# Designing an antibody Fv against an Exiguobacterium CxxH/CxxC protein

The target is a CxxH/CxxC protein of the BA_5709 family from Exiguobacterium.

Target sequence: MKKRRRFFFKEEKAVEKKVCKEHVEIALDIIVDETGEYPLLEELSTSGQVKCEFCDADATYVVSSKK

Starting Fv, numbered sequentially along each chain: VH: QVQLQESGPGLVKPSETLSLTCTVSGGSVSRKGRILGWIRQPPGKGLEWIGSIPLNETPYYNPSLKSRVTISVDTSKNQFSLKMNSMTAADTAVYYCARILPFRSPSQPGNLISAFRYWGQGTLVTVSS VL: QSALTQPPSVSGAPGQRVAISCTGSSANIGALDGVHWYQQLPRTAPKLLIYGSSYRASGVPDRFSGSQSGTSASLVITGLQPEDEADYFCQSFDDITGRSVFGTGTKVTVL

Predicted starting complex, target first:
Amino acid sequence: MKKRRRFFFKEEKAVEKKVCKEHVEIALDIIVDETGEYPLLEELSTSGQVKCEFCDADATYVVSSKK
Amino acid sequence: QVQLQESGPGLVKPSETLSLTCTVSGGSVSRKGRILGWIRQPPGKGLEWIGSIPLNETPYYNPSLKSRVTISVDTSKNQFSLKMNSMTAADTAVYYCARILPFRSPSQPGNLISAFRYWGQGTLVTVSS
Amino acid sequence: QSALTQPPSVSGAPGQRVAISCTGSSANIGALDGVHWYQQLPRTAPKLLIYGSSYRASGVPDRFSGSQSGTSASLVITGLQPEDEADYFCQSFDDITGRSVFGTGTKVTVL
Repeated sequence: MKKRRRFFFKEEKAVEKKVCKEHVEIALDIIVDETGEYPLLEELSTSGQVKCEFCDADATYVVSSKK
Repeated sequence: QVQLQESGPGLVKPSETLSLTCTVSGGSVSRKGRILGWIRQPPGKGLEWIGSIPLNETPYYNPSLKSRVTISVDTSKNQFSLKMNSMTAADTAVYYCARILPFRSPSQPGNLISAFRYWGQGTLVTVSS
Repeated sequence: QSALTQPPSVSGAPGQRVAISCTGSSANIGALDGVHWYQQLPRTAPKLLIYGSSYRASGVPDRFSGSQSGTSASLVITGLQPEDEADYFCQSFDDITGRSVFGTGTKVTVL
């Protein structure tokens, strides 16, 4: 019986941070640290519905590891 | 936050080799997705890209400098280095280390946007006999 | 590719609008990587202002804006302030060679 090699059991789900313009760069840095992948930067289609993860401003961007 | 600090000699004799080191703090040079670079600026003149090195990849060099430049990374010290052979007076400049935080374009997600986000304060290197 | 082309200098009075052009080729600015802009105050390191042609870096006032069309890019400063007196450089990535290319630099003078 072939032994299974140890591998990460983390499912590769997208990591996502919703941020204001002032916190885009820190979110990019965190996504790279957490995933080791180049993050995607997108504008949020509906501003004002979610707060920035790092301050009280409205989130206007999403940084993610999808794809 | 990420900070970069250049170190090395401020004076180099003609024909000698320049050796500079950039120490990174507040972040790792070893993480995939980080690209490190060297840029120089002669006094009163513009910025000239010297070269960049992605983790675990071959360095890219400015073609005009490629024959005399080596960029390397020491992950155990969280540092990267520049060596430039055969220095001349024309190589007198402020030398900056810098780090890209690359990300993918929203309109073309296969494309990589690569701005130099973090810069060292720069170190003046003078080439004089 | 050598350097991206910028005007050597532009000037304006406080409150006015100035624009800085950056001209390249289809291999750099014309590629999909965009154009980045740096401000360099006297005797300091460059500071990222604009990335991906139009995104403002954190802490950069709204009076700075960037755009791109074809193989050219533009940095616009509205409401010009004395502290905007600096050198400005554009930069793009060359998709064919994998190399960074800086512009020739533009000195902004506030009159």

All structures and binding changes here are computational predictions rather than experimental observations.

## Heavy-chain P106V+L112Y, light-chain Y55F

Heavy-chain P106 touches target L41 and E42, heavy-chain L112 touches target Y38, and light-chain Y55 touches target L41 and Y61. What do these hydrophobic and aromatic replacements do?

Predicted binding hardly moves, so the starting design stays. V106 touches only E42, while Y112 and F55 keep the old partners, suggesting that the Y55 hydroxyl is dispensable.

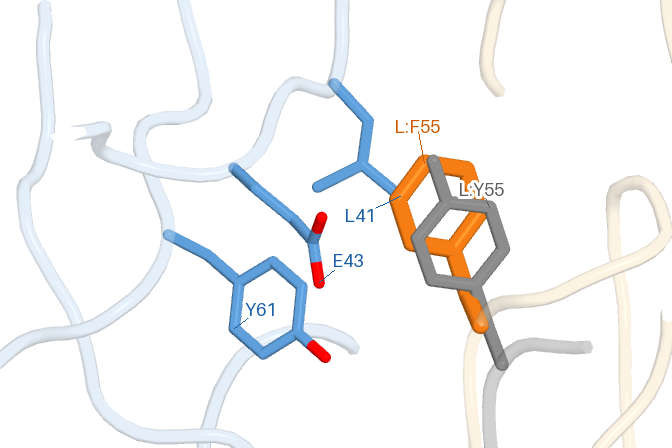
Light-chain Y55F near target L41, E43 and Y61, with the old side chain gray, the new one orange and target residues blue. Throughout, dashed lines are the polar contacts of just the one model drawn; the text counts only contacts that most of the models share.

## Heavy-chain L101V+P109I, light-chain S58G

Heavy-chain L101 lies against target E25, L28 and D29, heavy-chain P109 has no stable contact, and the light-chain S58 backbone hydrogen-bonds to target E25. How does this candidate fare?

It is predicted to bind much as before. V101 reaches only L28 and G58 loses the hydrogen bond, but new contacts elsewhere may compensate.

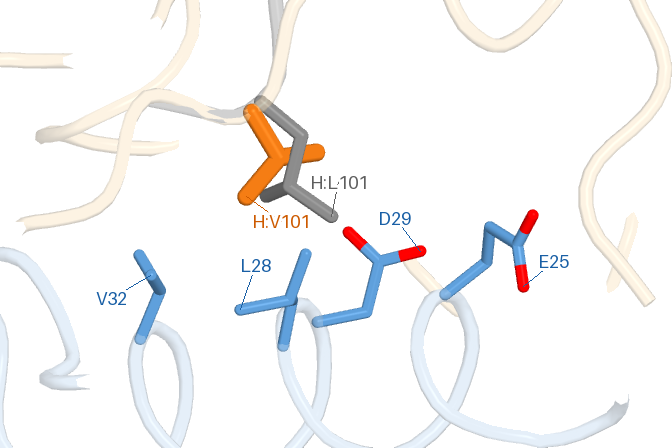
Heavy-chain L101V beside target E25, L28, D29 and V32.

## Heavy-chain K32D+G33V+F103E

K32 touches target G36, G33 grazes target V32 and Y38, and F103 nestles against target L28, P39 and L41. What happens when two acids and a valine replace them?

The combination is predicted to weaken binding greatly, with no reliable placement on the target. Putting glutamate against a hydrophobic patch is a plausible cause, though the mutations cannot be separated here.

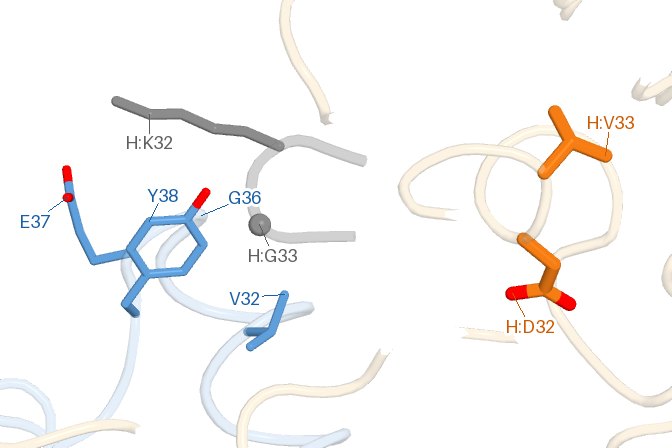
Heavy-chain K32D+G33V laid onto the earlier pose, near target V32, G36, E37 and Y38.

## Heavy-chain G33V

G33, in CDR-H1, only brushes target V32 and Y38. What does valine do on its own?

It is predicted to strengthen binding, making this the best design so far. V33 has no lasting contact, but the pose shifts: heavy-chain L55 meets target E37 and Y38, while heavy-chain R34 loses its salt bridges to target D29 and D33. Valine may act indirectly by restricting the loop. Later candidates carry it.

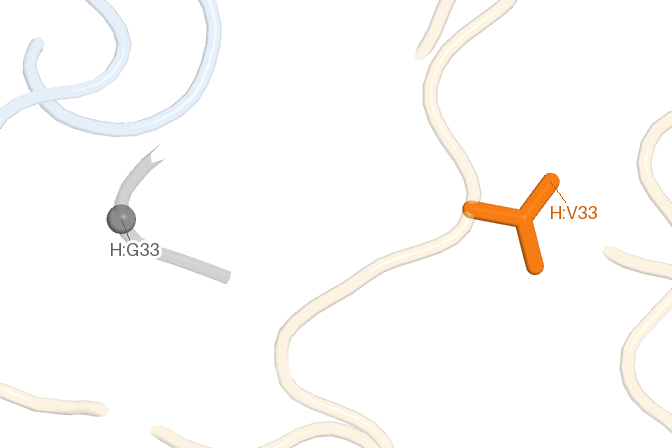
Heavy-chain G33V, with the old binder laid onto the new pose and no target residue close enough to draw.

## Heavy-chain P102M+L112Y, light-chain Y55A

Heavy-chain P102 and L112 both rest on target Y38, and light-chain Y55 on target L41 and Y61. What follows from enlarging the first two and trimming the third?

Predicted binding drops sharply, and no dependable pose emerges. L112Y appeared in a neutral candidate earlier, so suspicion falls on losing the proline or the Y55 ring.

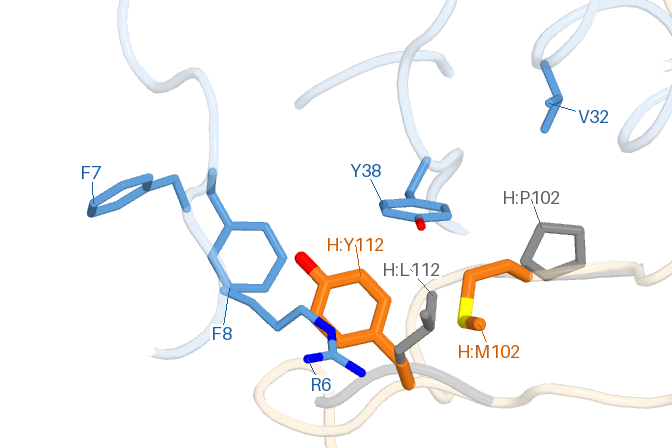
Heavy-chain P102M+L112Y laid onto the earlier pose, near target R6, F7, F8, V32 and Y38.

## Heavy-chain L112I, light-chain R56L+F93L

Heavy-chain L112 touches target Y38, light-chain R56 sits near the like-charged target K21, and light-chain F93 has no regular partner. Does replacing them matter?

Very little changes in predicted binding. I112 keeps Y38 and L56 packs against K21, suggesting that the charge repulsion costs little.

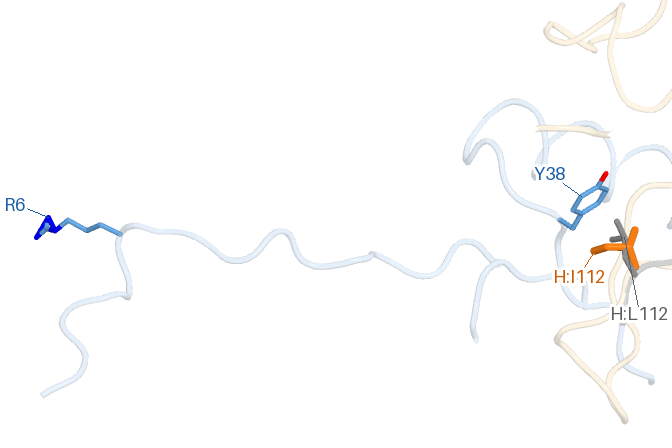
Heavy-chain L112I beside target R6 and Y38.

## Heavy-chain R104Y

R104 lies along target Y38, P39 and L40, hydrogen-bonding to the backbones of the first two. How does tyrosine compare?

The two are about equal in predicted binding, so arginine stays. Y104 packs against Y38 and pairs its backbone with P39 and L41, perhaps offsetting the lost arginine contacts.

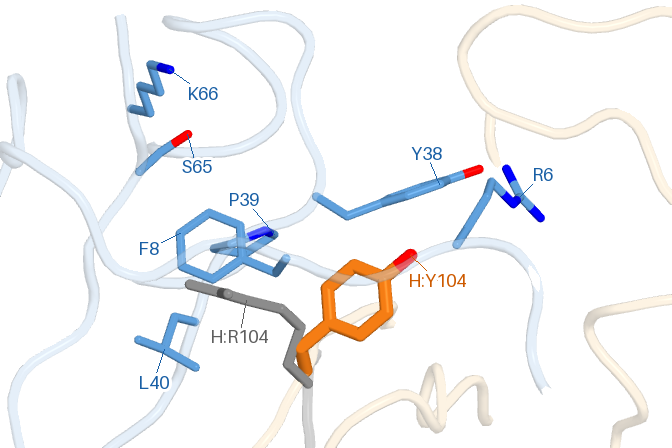
Heavy-chain R104Y among target residues including Y38, P39, L40 and K66.

## Heavy-chain P102V

P102, in CDR-H3, sits against target Y38. What does a similarly sized valine do?

This single mutation is predicted to weaken binding severely, leaving no trustworthy pose. Both candidates lacking this proline fare badly, so its ring probably holds the loop in a shape that fits the target.

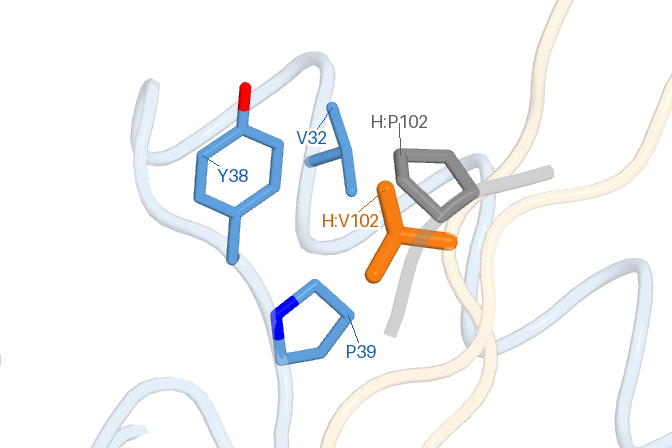
Heavy-chain P102V laid onto the earlier pose, near target V32, Y38 and P39.

## Heavy-chain I35L+P59A+R104Y

I35 skims target V32, P59 has no stable contact, and R104 lines target Y38 to L40. How does tyrosine fare in this company?

Binding is predicted to stay level. Y104 repeats its backbone pairing, while L35 and A59 contribute little contact.

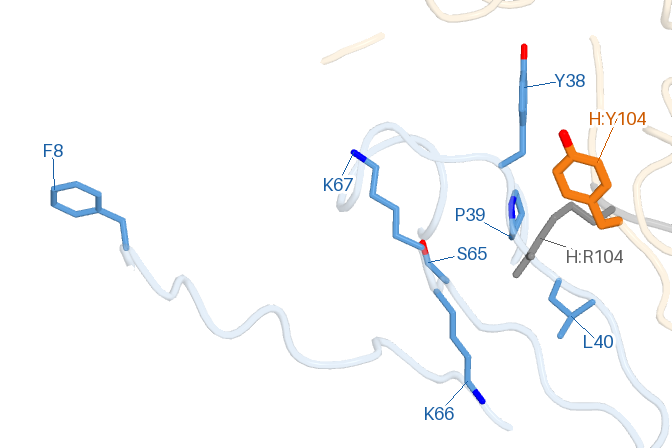
Heavy-chain R104Y near target residues including Y38, P39, L40 and K66.

## Heavy-chain P54G

P54, in CDR-H2, makes only glancing contact with target Y38. What does glycine change?

It is predicted to weaken binding. G54 still grazes Y38, so contacts do not explain the loss. Added flexibility may unsettle neighboring heavy-chain L55.

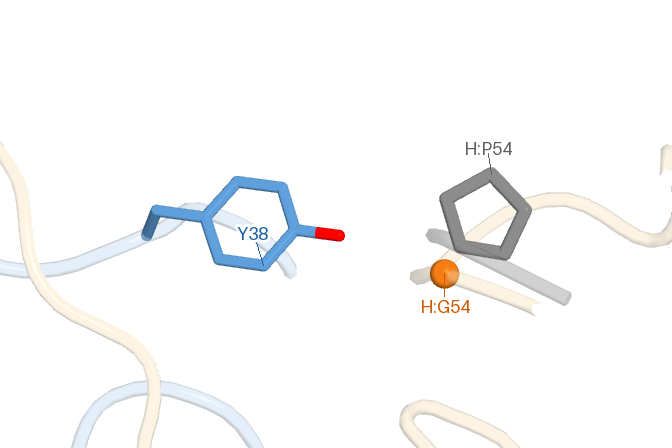
Heavy-chain P54G beside target Y38.

## Heavy-chain V29F+F103A+P109G

V29 brushes target D33, F103 covers target L28, P39 and L41, and P109 now touches target L40. What comes of enlarging one and shrinking two?

Weaker binding is predicted. A103 reaches only L28, F29 and G109 lack stable contacts, and a shifted pose takes heavy-chain L55 off target E37 and Y38. Losing the F103 ring is a likely, though unisolated, cause.

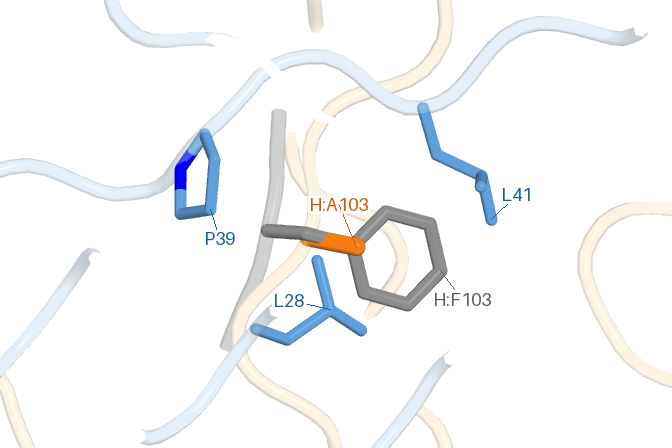
Heavy-chain F103A beside target L28, P39 and L41.

## Heavy-chain K32N+P109G, light-chain I96S

Heavy-chain K32 now has no regular partner, heavy-chain P109 touches target L40, and light-chain I96 touches target R5. What do smaller residues do here?

They leave predicted binding about the same. N32 grazes target D33, and both old contacts vanish, suggesting that they are peripheral.

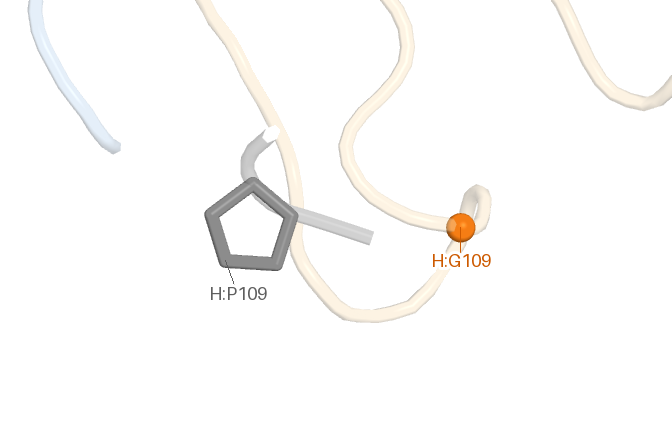
Heavy-chain P109G, with the old binder laid onto the new pose and no target residue within drawing range.

## Light-chain F93G

F93, in CDR-L3, makes no consistent target contact. Does removing its ring matter?

No appreciable binding change is predicted. G93 also lacks contacts, which fits a position outside the binding surface.

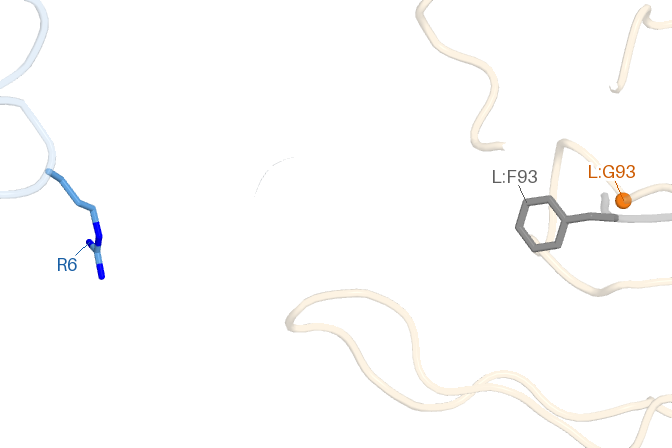
Light-chain F93G with target R6.

## Heavy-chain Y60L+G110R, light-chain Y55E

Heavy-chain Y60 has no stable contact, heavy-chain G110 skims target R6, and light-chain Y55 rests on target L41 and Y61. How does this set fare?

It is predicted to weaken binding. L60 and R110 find no partners. E55 hydrogen-bonds to Y61 but gives up the packing and approaches target E43, so charge repulsion may contribute.

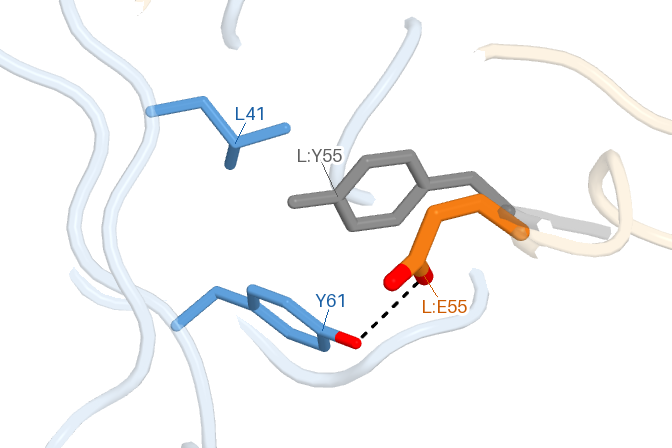
Light-chain Y55E beside target L41 and Y61.

## Heavy-chain Y118G, light-chain Y55M+A57Y

Heavy-chain Y118 has no regular partner, light-chain Y55 touches target L41 and Y61, and light-chain A57 grazes target E25. What does redistributing bulk do?

Predicted binding holds steady. M55 keeps Y61 and Y57 packs against E25, suggesting that position 55 need not be aromatic.

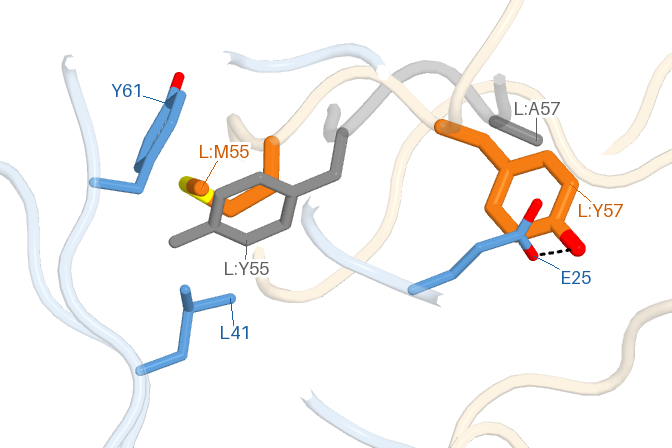
Light-chain Y55M+A57Y near target E25, L41 and Y61.

## Heavy-chain R104Y+P106A, light-chain Y55L

Heavy-chain R104 lines target Y38 to L40, heavy-chain P106 now only skims target L41, and light-chain Y55 touches target L41 and Y61. What happens when all three change?

Together they are predicted to strengthen binding, and all carry forward in the best design so far. Y104 packs against target Y38 and K66 and pairs its backbone with P39 and L41. A106 adds a backbone hydrogen bond with L41 and touches target E42, while light-chain L55 keeps Y61.

Unlike proline, alanine has a backbone NH to donate, which may extend the pairing along the target's strand. R104Y alone is neutral, but neither other mutation is tested separately.

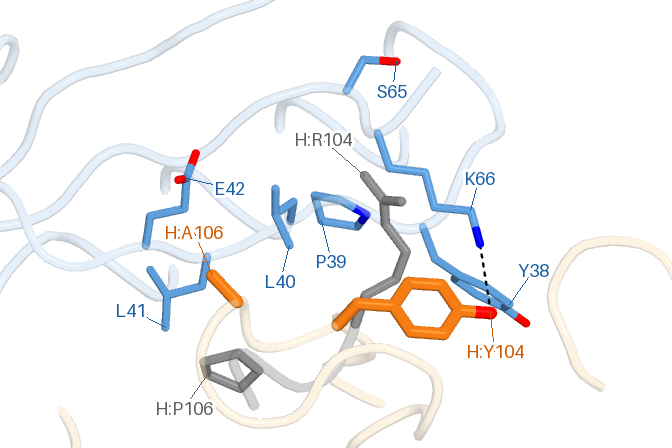
Heavy-chain R104Y+P106A along target Y38 to E42, S65 and K66.

## Heavy-chain R99Q+A106K, light-chain S58E

Heavy-chain R99 forms a salt bridge with target D29, heavy-chain A106 contacts target L41 and E42, and light-chain S58 hydrogen-bonds to target E22 and E25. What does rearranging charge do?

The candidate is predicted to bind more weakly, and its pose shifts. K106 gains a salt bridge with E42, but Q99 loses D29, and E58 loses E22 while sitting near the like-charged E25. These costs probably outweigh the gain.

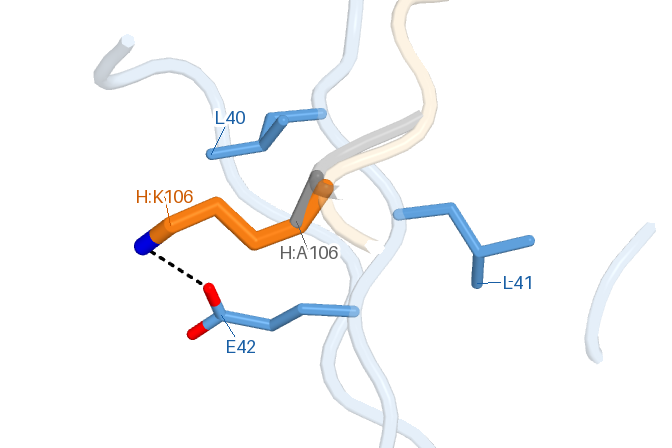
Heavy-chain A106K beside target L40, L41 and E42.

## Heavy-chain P109S

In the best design so far, P109 has no stable contact. What does serine do?

Binding is predicted to be essentially unchanged, so proline stays. The S109 backbone hydrogen-bonds to target R6, and other contacts form with target R5 to F7, but this segment seems to offer little.

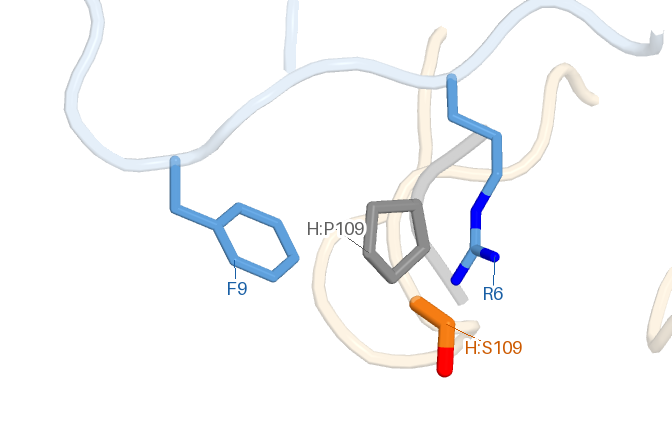
Heavy-chain P109S near target R6 and F9, with the old binder laid onto the new pose.

## The final design and what the target wants

The best design overall carries heavy-chain G33V+R104Y+P106A and light-chain Y55L. It is predicted to bind far more strongly than the start, with moderate confidence in the modelled interface.

Final sequences: VH: QVQLQESGPGLVKPSETLSLTCTVSGGSVSRKVRILGWIRQPPGKGLEWIGSIPLNETPYYNPSLKSRVTISVDTSKNQFSLKMNSMTAADTAVYYCARILPFYSASQPGNLISAFRYWGQGTLVTVSS VL: QSALTQPPSVSGAPGQRVAISCTGSSANIGALDGVHWYQQLPRTAPKLLIYGSSLRASGVPDRFSGSQSGTSASLVITGLQPEDEADYFCQSFDDITGRSVFGTGTKVTVL

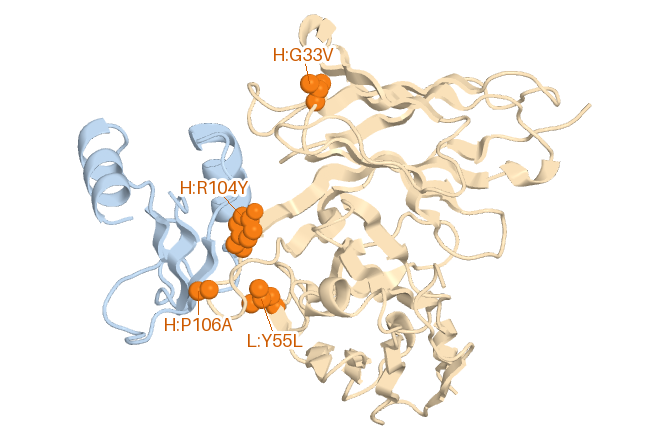
The final complex, with the target pale blue, the binder pale orange and mutated side chains as orange spheres.

The predictions favor a CDR-H3 that keeps heavy-chain P102 against target Y38 and a large hydrophobic side chain, F103, on target L28, P39 and L41. Heavy-chain Y104 and A106 supply backbone pairing with target P39 and L41. Nearby, heavy-chain V33 and P54 appear to help place heavy-chain L55 against target V32 and G36 to Y38.

Around the target's acidic helix, the favored design retains positive heavy-chain R99 and R117 opposite target D29 and E25, with small, polar light-chain S58 at target E22. Light-chain position 55 appears to suit a sizeable hydrophobic residue against target Y61.

The predictions argue against replacing heavy-chain P102 or putting glycine at heavy-chain 54. Less certainly, since these mutations come in combinations, they disfavor shrinking or charging heavy-chain F103, removing heavy-chain R99, and placing acids at light-chain 55 or 58.